# A nanobody against a retropepsin-like aspartic protease

The surface this nanobody covers combines a short helix, several strands and the loops around them, with small and aliphatic side chains set among a few polar ones. It belongs to a retropepsin-like aspartic protease family protein from Sphingomonadaceae. All structures and changes in binding described here come from computation, not experiment.

Target sequence: MIVDALPPPALQAPAPTQAESPAAPQTTGFRPIALRPSAAGHFHASGTLNGQPVEIIIDTGASATVVDRTWADAQKLPLVPLSQTAGGVGGAALTAARVDNAQLSVGGVALPGAAVVAIDLGSVIGQLRAAGVTPPQVVIGTNVLKRWRAVIDYATNTLWLAPTPA

Starting nanobody: QVQLQESGGGLVQPGGSLRLSCAASGSLGSFLGMGWYRQTPGNQRELVATINVRGIIKYADSLKGRFTISRENAENTVYLQMNSLKPEDTAIYYCKYLGQTNVLNIRDYWGQGTQVTVSS

Predicted starting complex, target first:
Amino acid sequence: MIVDALPPPALQAPAPTQAESPAAPQTTGFRPIALRPSAAGHFHASGTLNGQPVEIIIDTGASATVVDRTWADAQKLPLVPLSQTAGGVGGAALTAARVDNAQLSVGGVALPGAAVVAIDLGSVIGQLRAAGVTPPQVVIGTNVLKRWRAVIDYATNTLWLAPTPA
Amino acid sequence: QVQLQESGGGLVQPGGSLRLSCAASGSLGSFLGMGWYRQTPGNQRELVATINVRGIIKYADSLKGRFTISRENAENTVYLQMNSLKPEDTAIYYCKYLGQTNVLNIRDYWGQGTQVTVSS
């Protein structure tokens, strides 16, 4: 009788899918991107930067979208030095550069005109790798998420992006 | 503030056993890993054993089979069971906690250390 020992149905209605509530109008026409949760609680996605494949972590707590400087140099990305350090990422970013005309995509969705800054992520990458978390080349922050009016659906692990930037 | 409370060290005869424990508390951030390192005078800290957020355990090669790390997930507590102790295991044993507050803000925290002395 008790297979899986679930509580009585009257106390726990099945979790509603997004289909039980009409989708809010702000997601009509948005493009879905499947997210991969990690043991550390991060959402990962696959993408490209200037045609090169990248592992992406979505970080709603970061104001800027960044790429690892060492990786960017190895890919010969076009970097333009910035006149000041990119603060707010690990506190160790002393020299930053922007990726000139960055061509970023996430889950097959192109993000034309997205600002991407190259900073040294070596310490973060090393610590994530030691923790068994796939390290990223790119961390997408709120500059991109807000511009494409991102919606994160935790019930389906889906990132929804508007088809055009705001 | 962050605190790592180590205990279980002491004096033991060769061939004996000790169990170290470390309880982490305070503003630690989300767990990424925890473990033990040891240090003798004049030397750098060396890995003893770690367990990461995926539950993967890593030991120093020379200690394989004699030491066992375990973790109590609900309490941010890690243990090191040390068996068949040898004089060369004499060291200060340090607990380390690796935590994050977001993807790009990852910090390690260290305990004050507990002395293990293996002597006849």
């Amino acid at each position: 009788m008790i297979v899986d020992a679930l509580p009585p149905p009257a106390l726990q209605a099945p979790a509603p899918t997004q289909a039980e509530s009409p989708a809010a109008p702000q997601t009509t026409g948005f493009r879905p991107i499947a997210l991969r949760p990690s043991a550390a609680g991060h959402f990962h996605a696959s993408g490209t930067l200037n045609g090169q494949p990248v592992e992406i972590i979505i970080d709603t707590g970061a104001s800027a979208t960044v790429v690892d400087r060492t990786w960017a140099d190895a890919q010969k990305l076009p970097l333009v030095p910035l006149s000041q350090t990119a603060g707010g990422v690990g506190g160790a970013a002393l020299t930053a550069a922007r990726v000139d005309n960055a061509q970023l995509s996430v889950g097959g969705v192109a993000l034309p005109g997205a600002a991407v800054v190259a900073i040294d992520l070596g310490s973060v990458i090393g610590q994530l790798r030691a923790a068994g978390v796939t390290p990223p080349q790119v961390v997408i922050g709120t500059n991109v998420l807000k511009r494409w009016r991102a919606v994160i659906d935790y019930a389906t692990n889906t990132l929804w992006l508007a088809p055009t930037p705001a | 503030q962050v605190q790592l409370q180590e205990s279980g060290g002491g004096l033991v005869q060769p061939g004996g056993s000790l169990r170290l424990s470390c309880a982490a508390s305070g503003s630690l951030g989300s767990f990424l890993g925890m473990g033990w390192y040891r240090q003798t005078p004049g030397n750098q800290r060396e890995l003893v054993a770690t367990i990461n957020v995926r539950g993967i355990i890593k030991y120093a090669d020379s200690l394989k089979g004699r030491f066992t790390i375990s973790r109590e997930n609900a309490e941010n507590t890690v243990y090191l069971q040390m068996n068949s102790l040898k004089p060369e295991d004499t060291a200060i044993y340090y607990c380390k906690y690796l935590g994050q507050t977001n993807v790009l803000n990852i910090r390690d925290y260290w305990g004050q250390g507990t002395q293990v002395t293996v002597s006849s």

Numbering runs sequentially along each chain and follows no antibody scheme.

At the start, the binder's Leu32 in CDR1 and Asn52, Val53 and Arg54 in CDR2 gather around target Ala131 and Gly132, with Val53 also reaching Ala39. In CDR3, Gln100 hydrogen-bonds to target His42 and the Ala40 backbone. Binder Val103 and Leu104 lie against the strands, while Leu98 and Ile106 meet the helix. Each mutant is made from, and compared with, the best design so far, called the working design.

## L98S/G99S/T101A

This CDR3 mutant scores below the starting design. Binder Leu98 rests against target Gln127, whereas the shorter serine makes no lasting contact. Positions 99 and 101 have no stable target contact before or after. The binder's Gln100 also loses its hydrogen bond to the target's Ala40 backbone, and binder Ser30 gains one there. Lost packing or altered loop flexibility could contribute, but the edits cannot be separated.

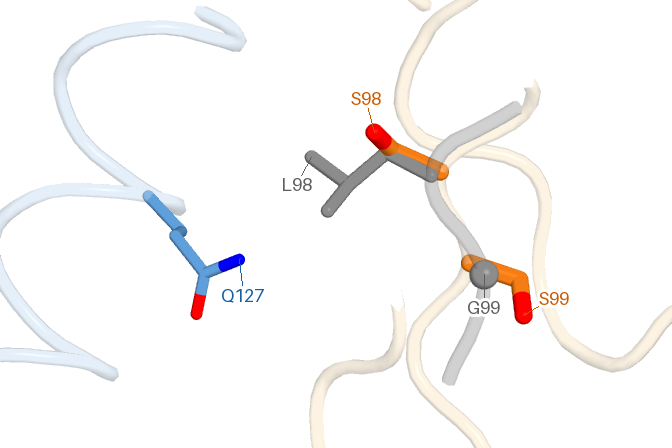
L98S and G99S near target Gln127, with old side chains in gray, new ones in orange and target residues in blue. Each close-up shows one of several predicted models, with close polar atoms joined by dashes; the text counts only contacts that most of the models share.

## V53I/L98S/Q100M

Computed binding goes down sharply with V53I/L98S/Q100M. The mutant has no reliable placement on the target, so only the old contacts can guide us. Binder Val53 sits against target Ala39 and Ala131, where isoleucine may be too large. Methionine cannot reproduce the side-chain hydrogen bonding of binder Gln100, and serine again shortens the residue beside target Gln127.

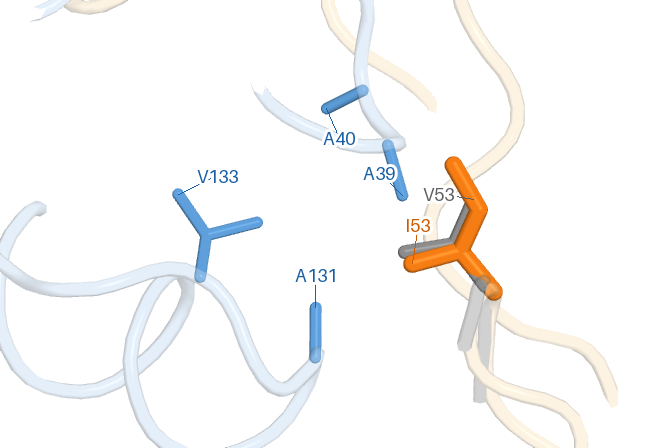
V53I beside target Ala39, Ala40, Ala131 and Val133.

## L32E/R54K

L32E/R54K is predicted to bind much more weakly, and its position on the target is uncertain. Glutamate puts a charge where binder Leu32 meets the methyl group of target Ala131, which probably costs hydration without supplying a partner. Lysine keeps the charge of binder Arg54 but may not preserve its hydrogen bond to the target's Gly132 backbone. The starting design remains the working design.

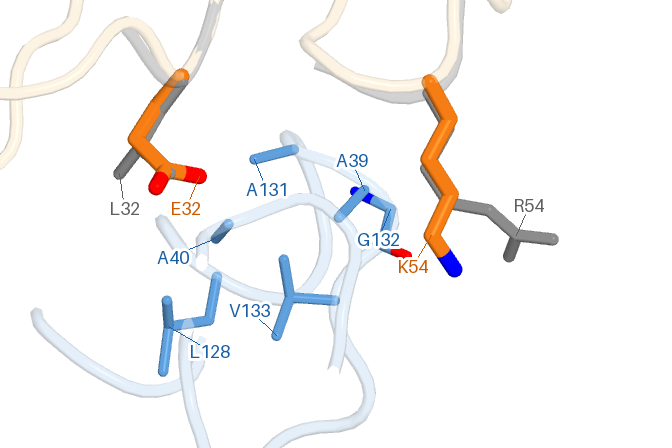
L32E and R54K, overlaid on the earlier design's pose, near target Ala40, Leu128, Ala131 and Gly132.

## N52T/Q100E/D108N

These edits together are expected to help, and the mutant becomes the working design. Binder Thr52 keeps the packing and backbone hydrogen bond that asparagine makes with target Ala131. Binder Glu100 retains the hydrogen bond and packing with target His42, though the bond to Ala40 goes. Binder Asn108 brushes target Gln127, where aspartate has no lasting contact, and binder Leu32 moves from target Ala131 to Leu128.

A carboxylate is a good hydrogen-bond acceptor for histidine, so Glu100 may suit this spot. The contacts alone, however, do not show which edit brings the gain.

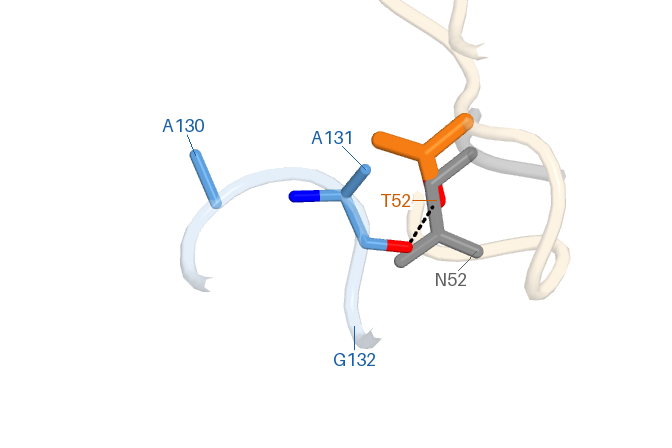
N52T beside target Ala130, Ala131 and Gly132.

## T52N/L98T

Computed binding goes up with T52N/L98T, making this the new working design, with Glu100 and Asn108 carried forward. The restored binder Asn52 hydrogen-bonds to the backbones of both Ala130 and Ala131 on the target, a reach that its amide may allow more easily than threonine's hydroxyl. Binder Leu32 returns to target Ala131, and binder Val53 gains contact with Ala40 and Ala131.

Binder Thr98 only grazes target Gln127, so leucine's packing there appears dispensable. In this design, binder Asn108 hydrogen-bonds to that glutamine.

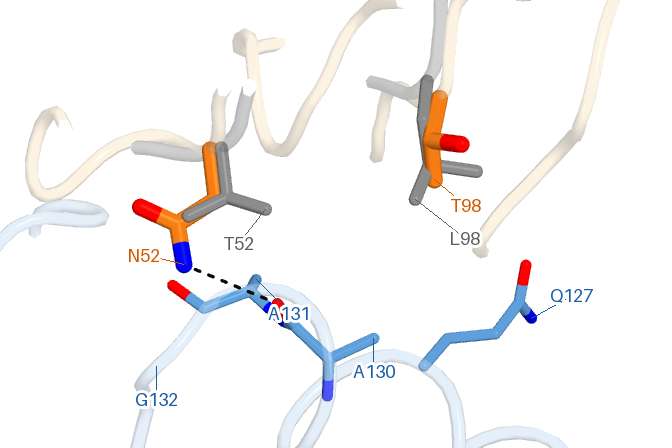
T52N and L98T with target Gln127, Ala130, Ala131 and Gly132.

## V53I/E100I

This pair scores far below the working design and yields no trustworthy binding arrangement. Isoleucine at binder position 100 cannot make glutamate's hydrogen bond to target His42. At position 53, it adds bulk where valine already touches target Ala39, Ala40 and Ala131. Both mutants containing V53I also remove the polar group at 100, so the case against the larger side chain remains open.

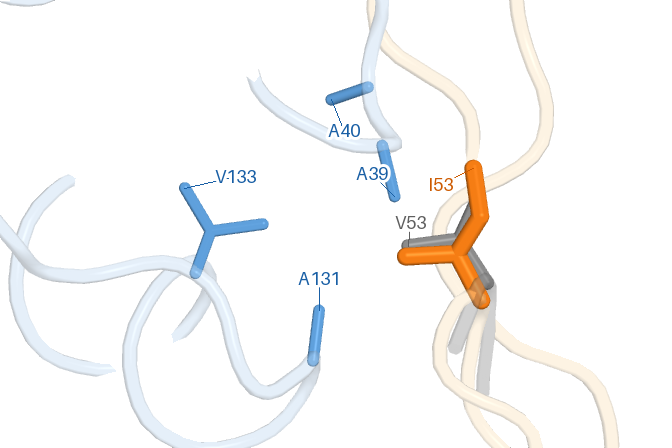
V53I among target Ala39, Ala40, Ala131 and Val133.

## T98Q/E100N/I106S

T98Q/E100N/I106S is expected to hurt considerably, and the model cannot place the mutant with confidence. Binder Ile106 lies along target Val124, Gln127 and Leu128, a largely nonpolar helix face that serine would cover poorly. Asparagine at 100 is polar but shorter than glutamate and may fall short of target His42. Glutamine lengthens a binder residue that only skims target Gln127, to unknown effect.

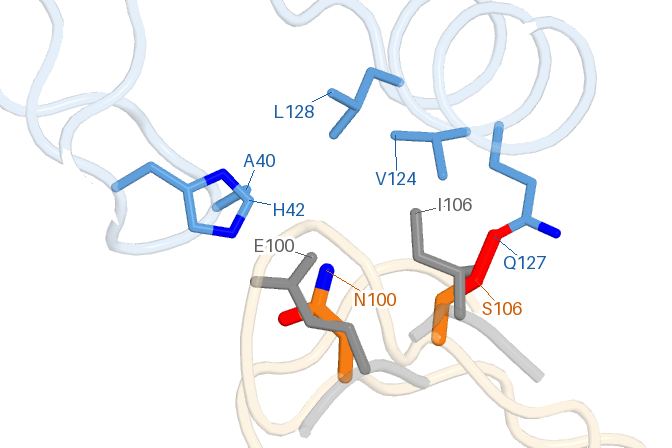
I106S and E100N near target Ala40, His42, Val124, Gln127 and Leu128.

## T98S/E100I/N102S

Computed binding falls steeply for T98S/E100I/N102S. Here the new contacts can be read. Binder Ile100 still touches target His42, but the hydrogen bond is gone. Binder Ser98 loses threonine's faint contact with target Gln127, and binder Val53 leaves target Ala40.

There are gains too. Binder Asn102 only grazes target Asp59 and Gly61, whereas Ser102 hydrogen-bonds to the first and rests against the second, and binder Leu104 picks up target Ala62. New contacts evidently need not improve a prediction. The lost bond to His42 is a plausible reason for the fall, though it is not tested alone.

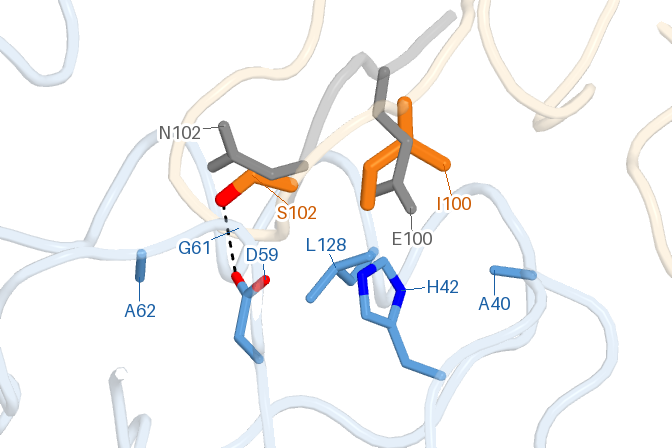
E100I and N102S near target His42, Asp59, Gly61 and Ala62.

## N102S/L104F/I106V

The N102S/L104F/I106V mutant is predicted to bind far more weakly, with no dependable pose. Binder Leu104 fits against target Val66 and Val139, where a rigid phenyl ring may be hard to accommodate. Valine at 106 offers less surface to the target helix than isoleucine. Both edits stay hydrophobic, so shape may matter as well as polarity, although N102S, beside target Asp59, could also contribute.

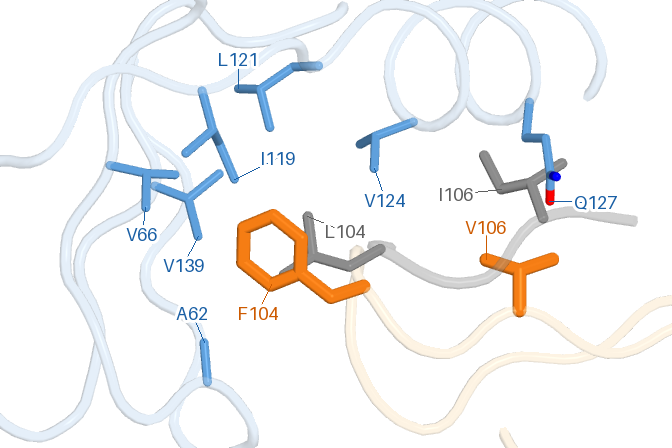
L104F and I106V among target Val66, Leu121, Val124, Gln127 and Val139.

## L32T/N52Y

L32T/N52Y scores well below the working design, a large loss, and the nanobody shifts on the target. Binder Tyr52 lies against target Ala39 and Ala40, giving up asparagine's backbone hydrogen bonds to Ala130 and Ala131. Binder Thr32 meets Ala40 instead of Ala131. The binder's Val53 also loses target Ala39 and Ala131, and its Arg54 loses Gly132. A likely reading is that tyrosine is too bulky for a site that accepts asparagine or threonine, though the smaller residue at 32 may add to the shift.

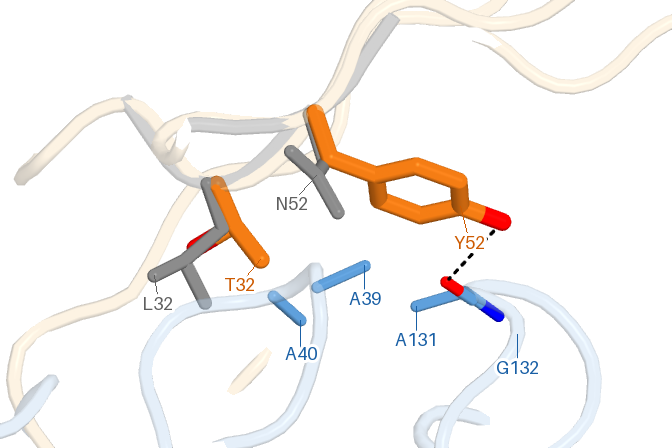
N52Y and L32T, with the old binder overlaid on the new pose, near target Ala39, Ala40, Ala131 and Gly132.

## V53T/L104E

A large drop in computed binding follows V53T/L104E, and the binding geometry is unresolved. Glutamate brings a charge to the spot where binder Leu104 meets target Val66 and Val139, and may also be repelled by target Asp59 nearby. Threonine keeps the shape of binder Val53 but presents a hydroxyl to the target's alanines. Both edits make nonpolar contacts more polar, which may explain the drop.

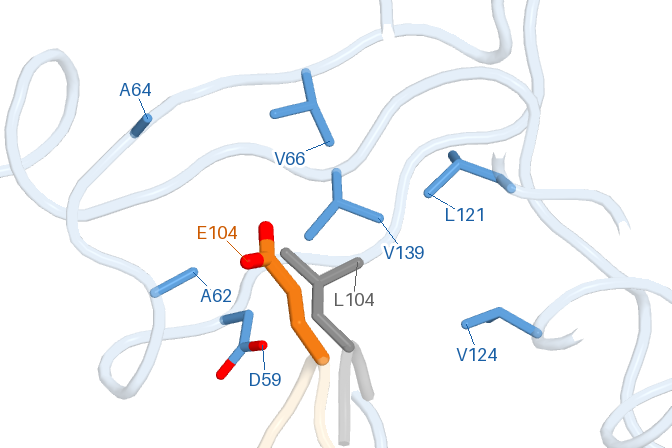
L104E, overlaid on the earlier design's pose, near target Asp59, Val66, Leu121 and Val139.

## R54G/L104V

R54G/L104V is expected to hurt. Binder Val104 keeps target Val139 but no longer reaches Val66. Glycine at 54 loses arginine's contact with target Gly132 and only brushes Ala39 and Ala131. The mutant still docks, so the smaller residues seem compatible with the site while covering less of it.

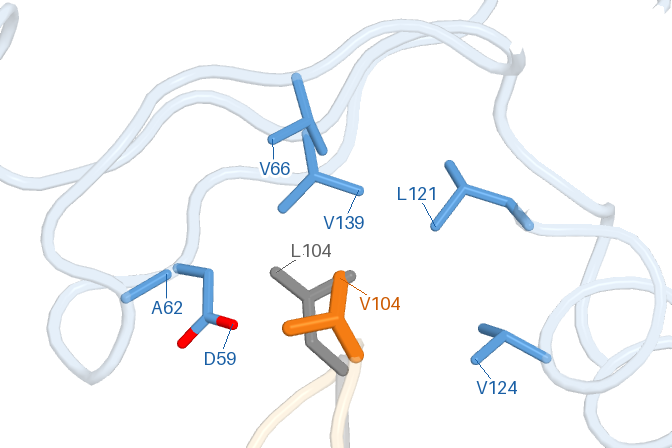
L104V among target Ala62, Val66, Leu121, Val124 and Val139.

## V53P/R54K/E100L

With V53P/R54K/E100L, the design scores far lower and has no convincing docked position. Proline restricts the backbone and may reshape CDR2 where binder Val53 meets the target's alanines. Lysine changes the binder side chain lying against target Gly132. Leucine at 100, like methionine and isoleucine, offers target His42 no side-chain hydrogen bond.

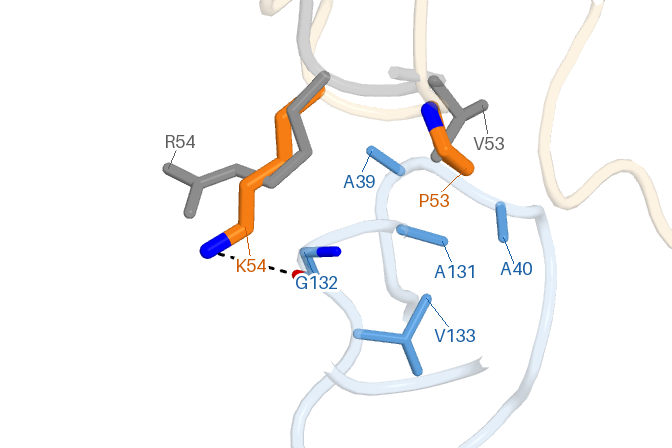
V53P and R54K near target Ala39, Ala40, Ala131 and Gly132.

## L32D/V103I/N108S

Much weaker binding is predicted for L32D/V103I/N108S, whose placement is unreliable. Binder Val103 nestles among target Ile57, Asp59, Leu128 and Val139, with a backbone hydrogen bond to Asp59, so there may be little room for an extra carbon. Aspartate at 32 puts a charge beside target Ala131, as glutamate does in L32E/R54K. Serine may be too short to keep binder Asn108's hydrogen bond to target Gln127.

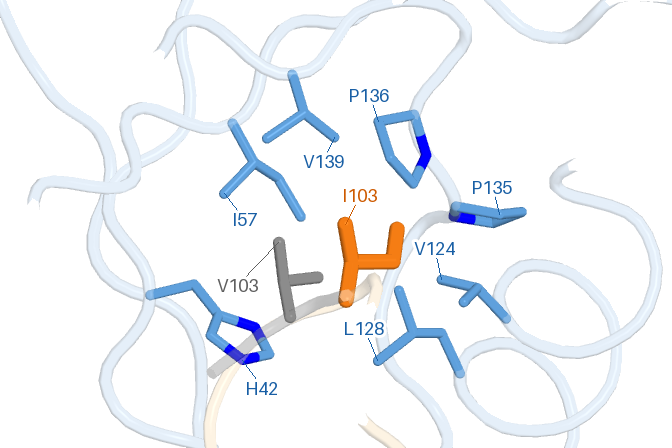
V103I, overlaid on the earlier design's pose, among target His42, Ile57, Leu128 and Val139.

## R54Y/I106S

Computed binding goes down by a wide margin for R54Y/I106S, and no clear pose emerges. Tyrosine replaces the flexible binder Arg54 with a stiff ring beside target Gly132. Serine again removes the hydrocarbon with which binder Ile106 covers target Val124 and Leu128. Both I106S mutants fare poorly, which suggests that this contact matters, though each carries other edits.

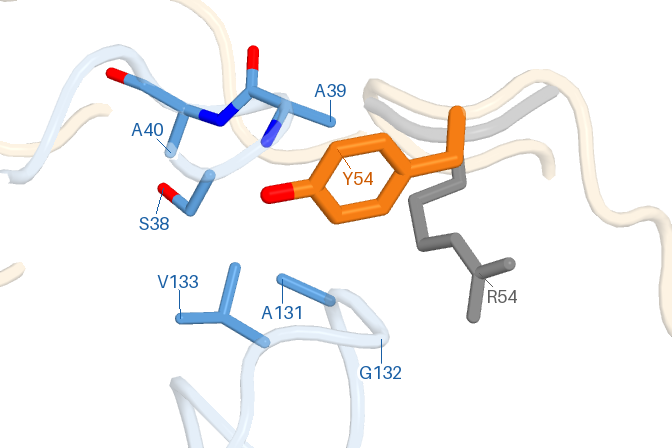
R54Y, overlaid on the earlier design's pose, near target Ala39, Ala40, Ala131 and Gly132.

## The final design: L98T/Q100E/D108N

The best design overall is the working design reached with T52N/L98T. Because position 52 returns to asparagine, it differs from the start only by L98T/Q100E/D108N, all in CDR3. It scores far above the starting nanobody, and confidence in its predicted interface is moderate.

Final nanobody: QVQLQESGGGLVQPGGSLRLSCAASGSLGSFLGMGWYRQTPGNQRELVATINVRGIIKYADSLKGRFTISRENAENTVYLQMNSLKPEDTAIYYCKYTGETNVLNIRNYWGQGTQVTVSS

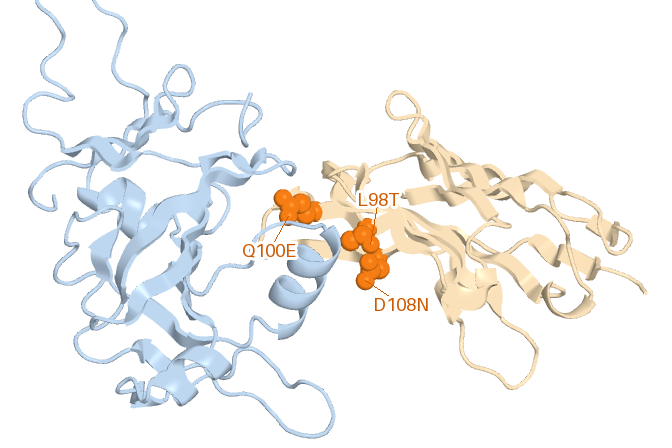
The whole final complex, with the target in pale blue, the binder in pale orange and the side chains that differ from the start as orange spheres.

## What this target wants from a binder

Every mutant combines edits, so these preferences are inferences. In CDR3, the predictions favor closely fitting aliphatic side chains: Val103 against target Ile57, Leu128 and Val139, Leu104 against Val66 and Val139, and Ile106 along the helix. Beside them, they favor a polar residue at 100 long enough to hydrogen-bond to target His42, with glutamate in the best design. That design also has Asn108 bonding to target Gln127, and Thr98, which needs little target contact.

Around target Ala131, the predictions favor a compact hydrogen-bond donor at binder position 52, nonpolar Leu32 and Val53, and Arg54 against target Gly132. They argue against charges at 32 or 104, aromatic rings at 52, 54 or 104, smaller residues at 104 or 106, and hydrophobic replacements at 100. Even conservative swaps at 53 and 103 deserve caution, since they appear only in mutants predicted to bind far more weakly.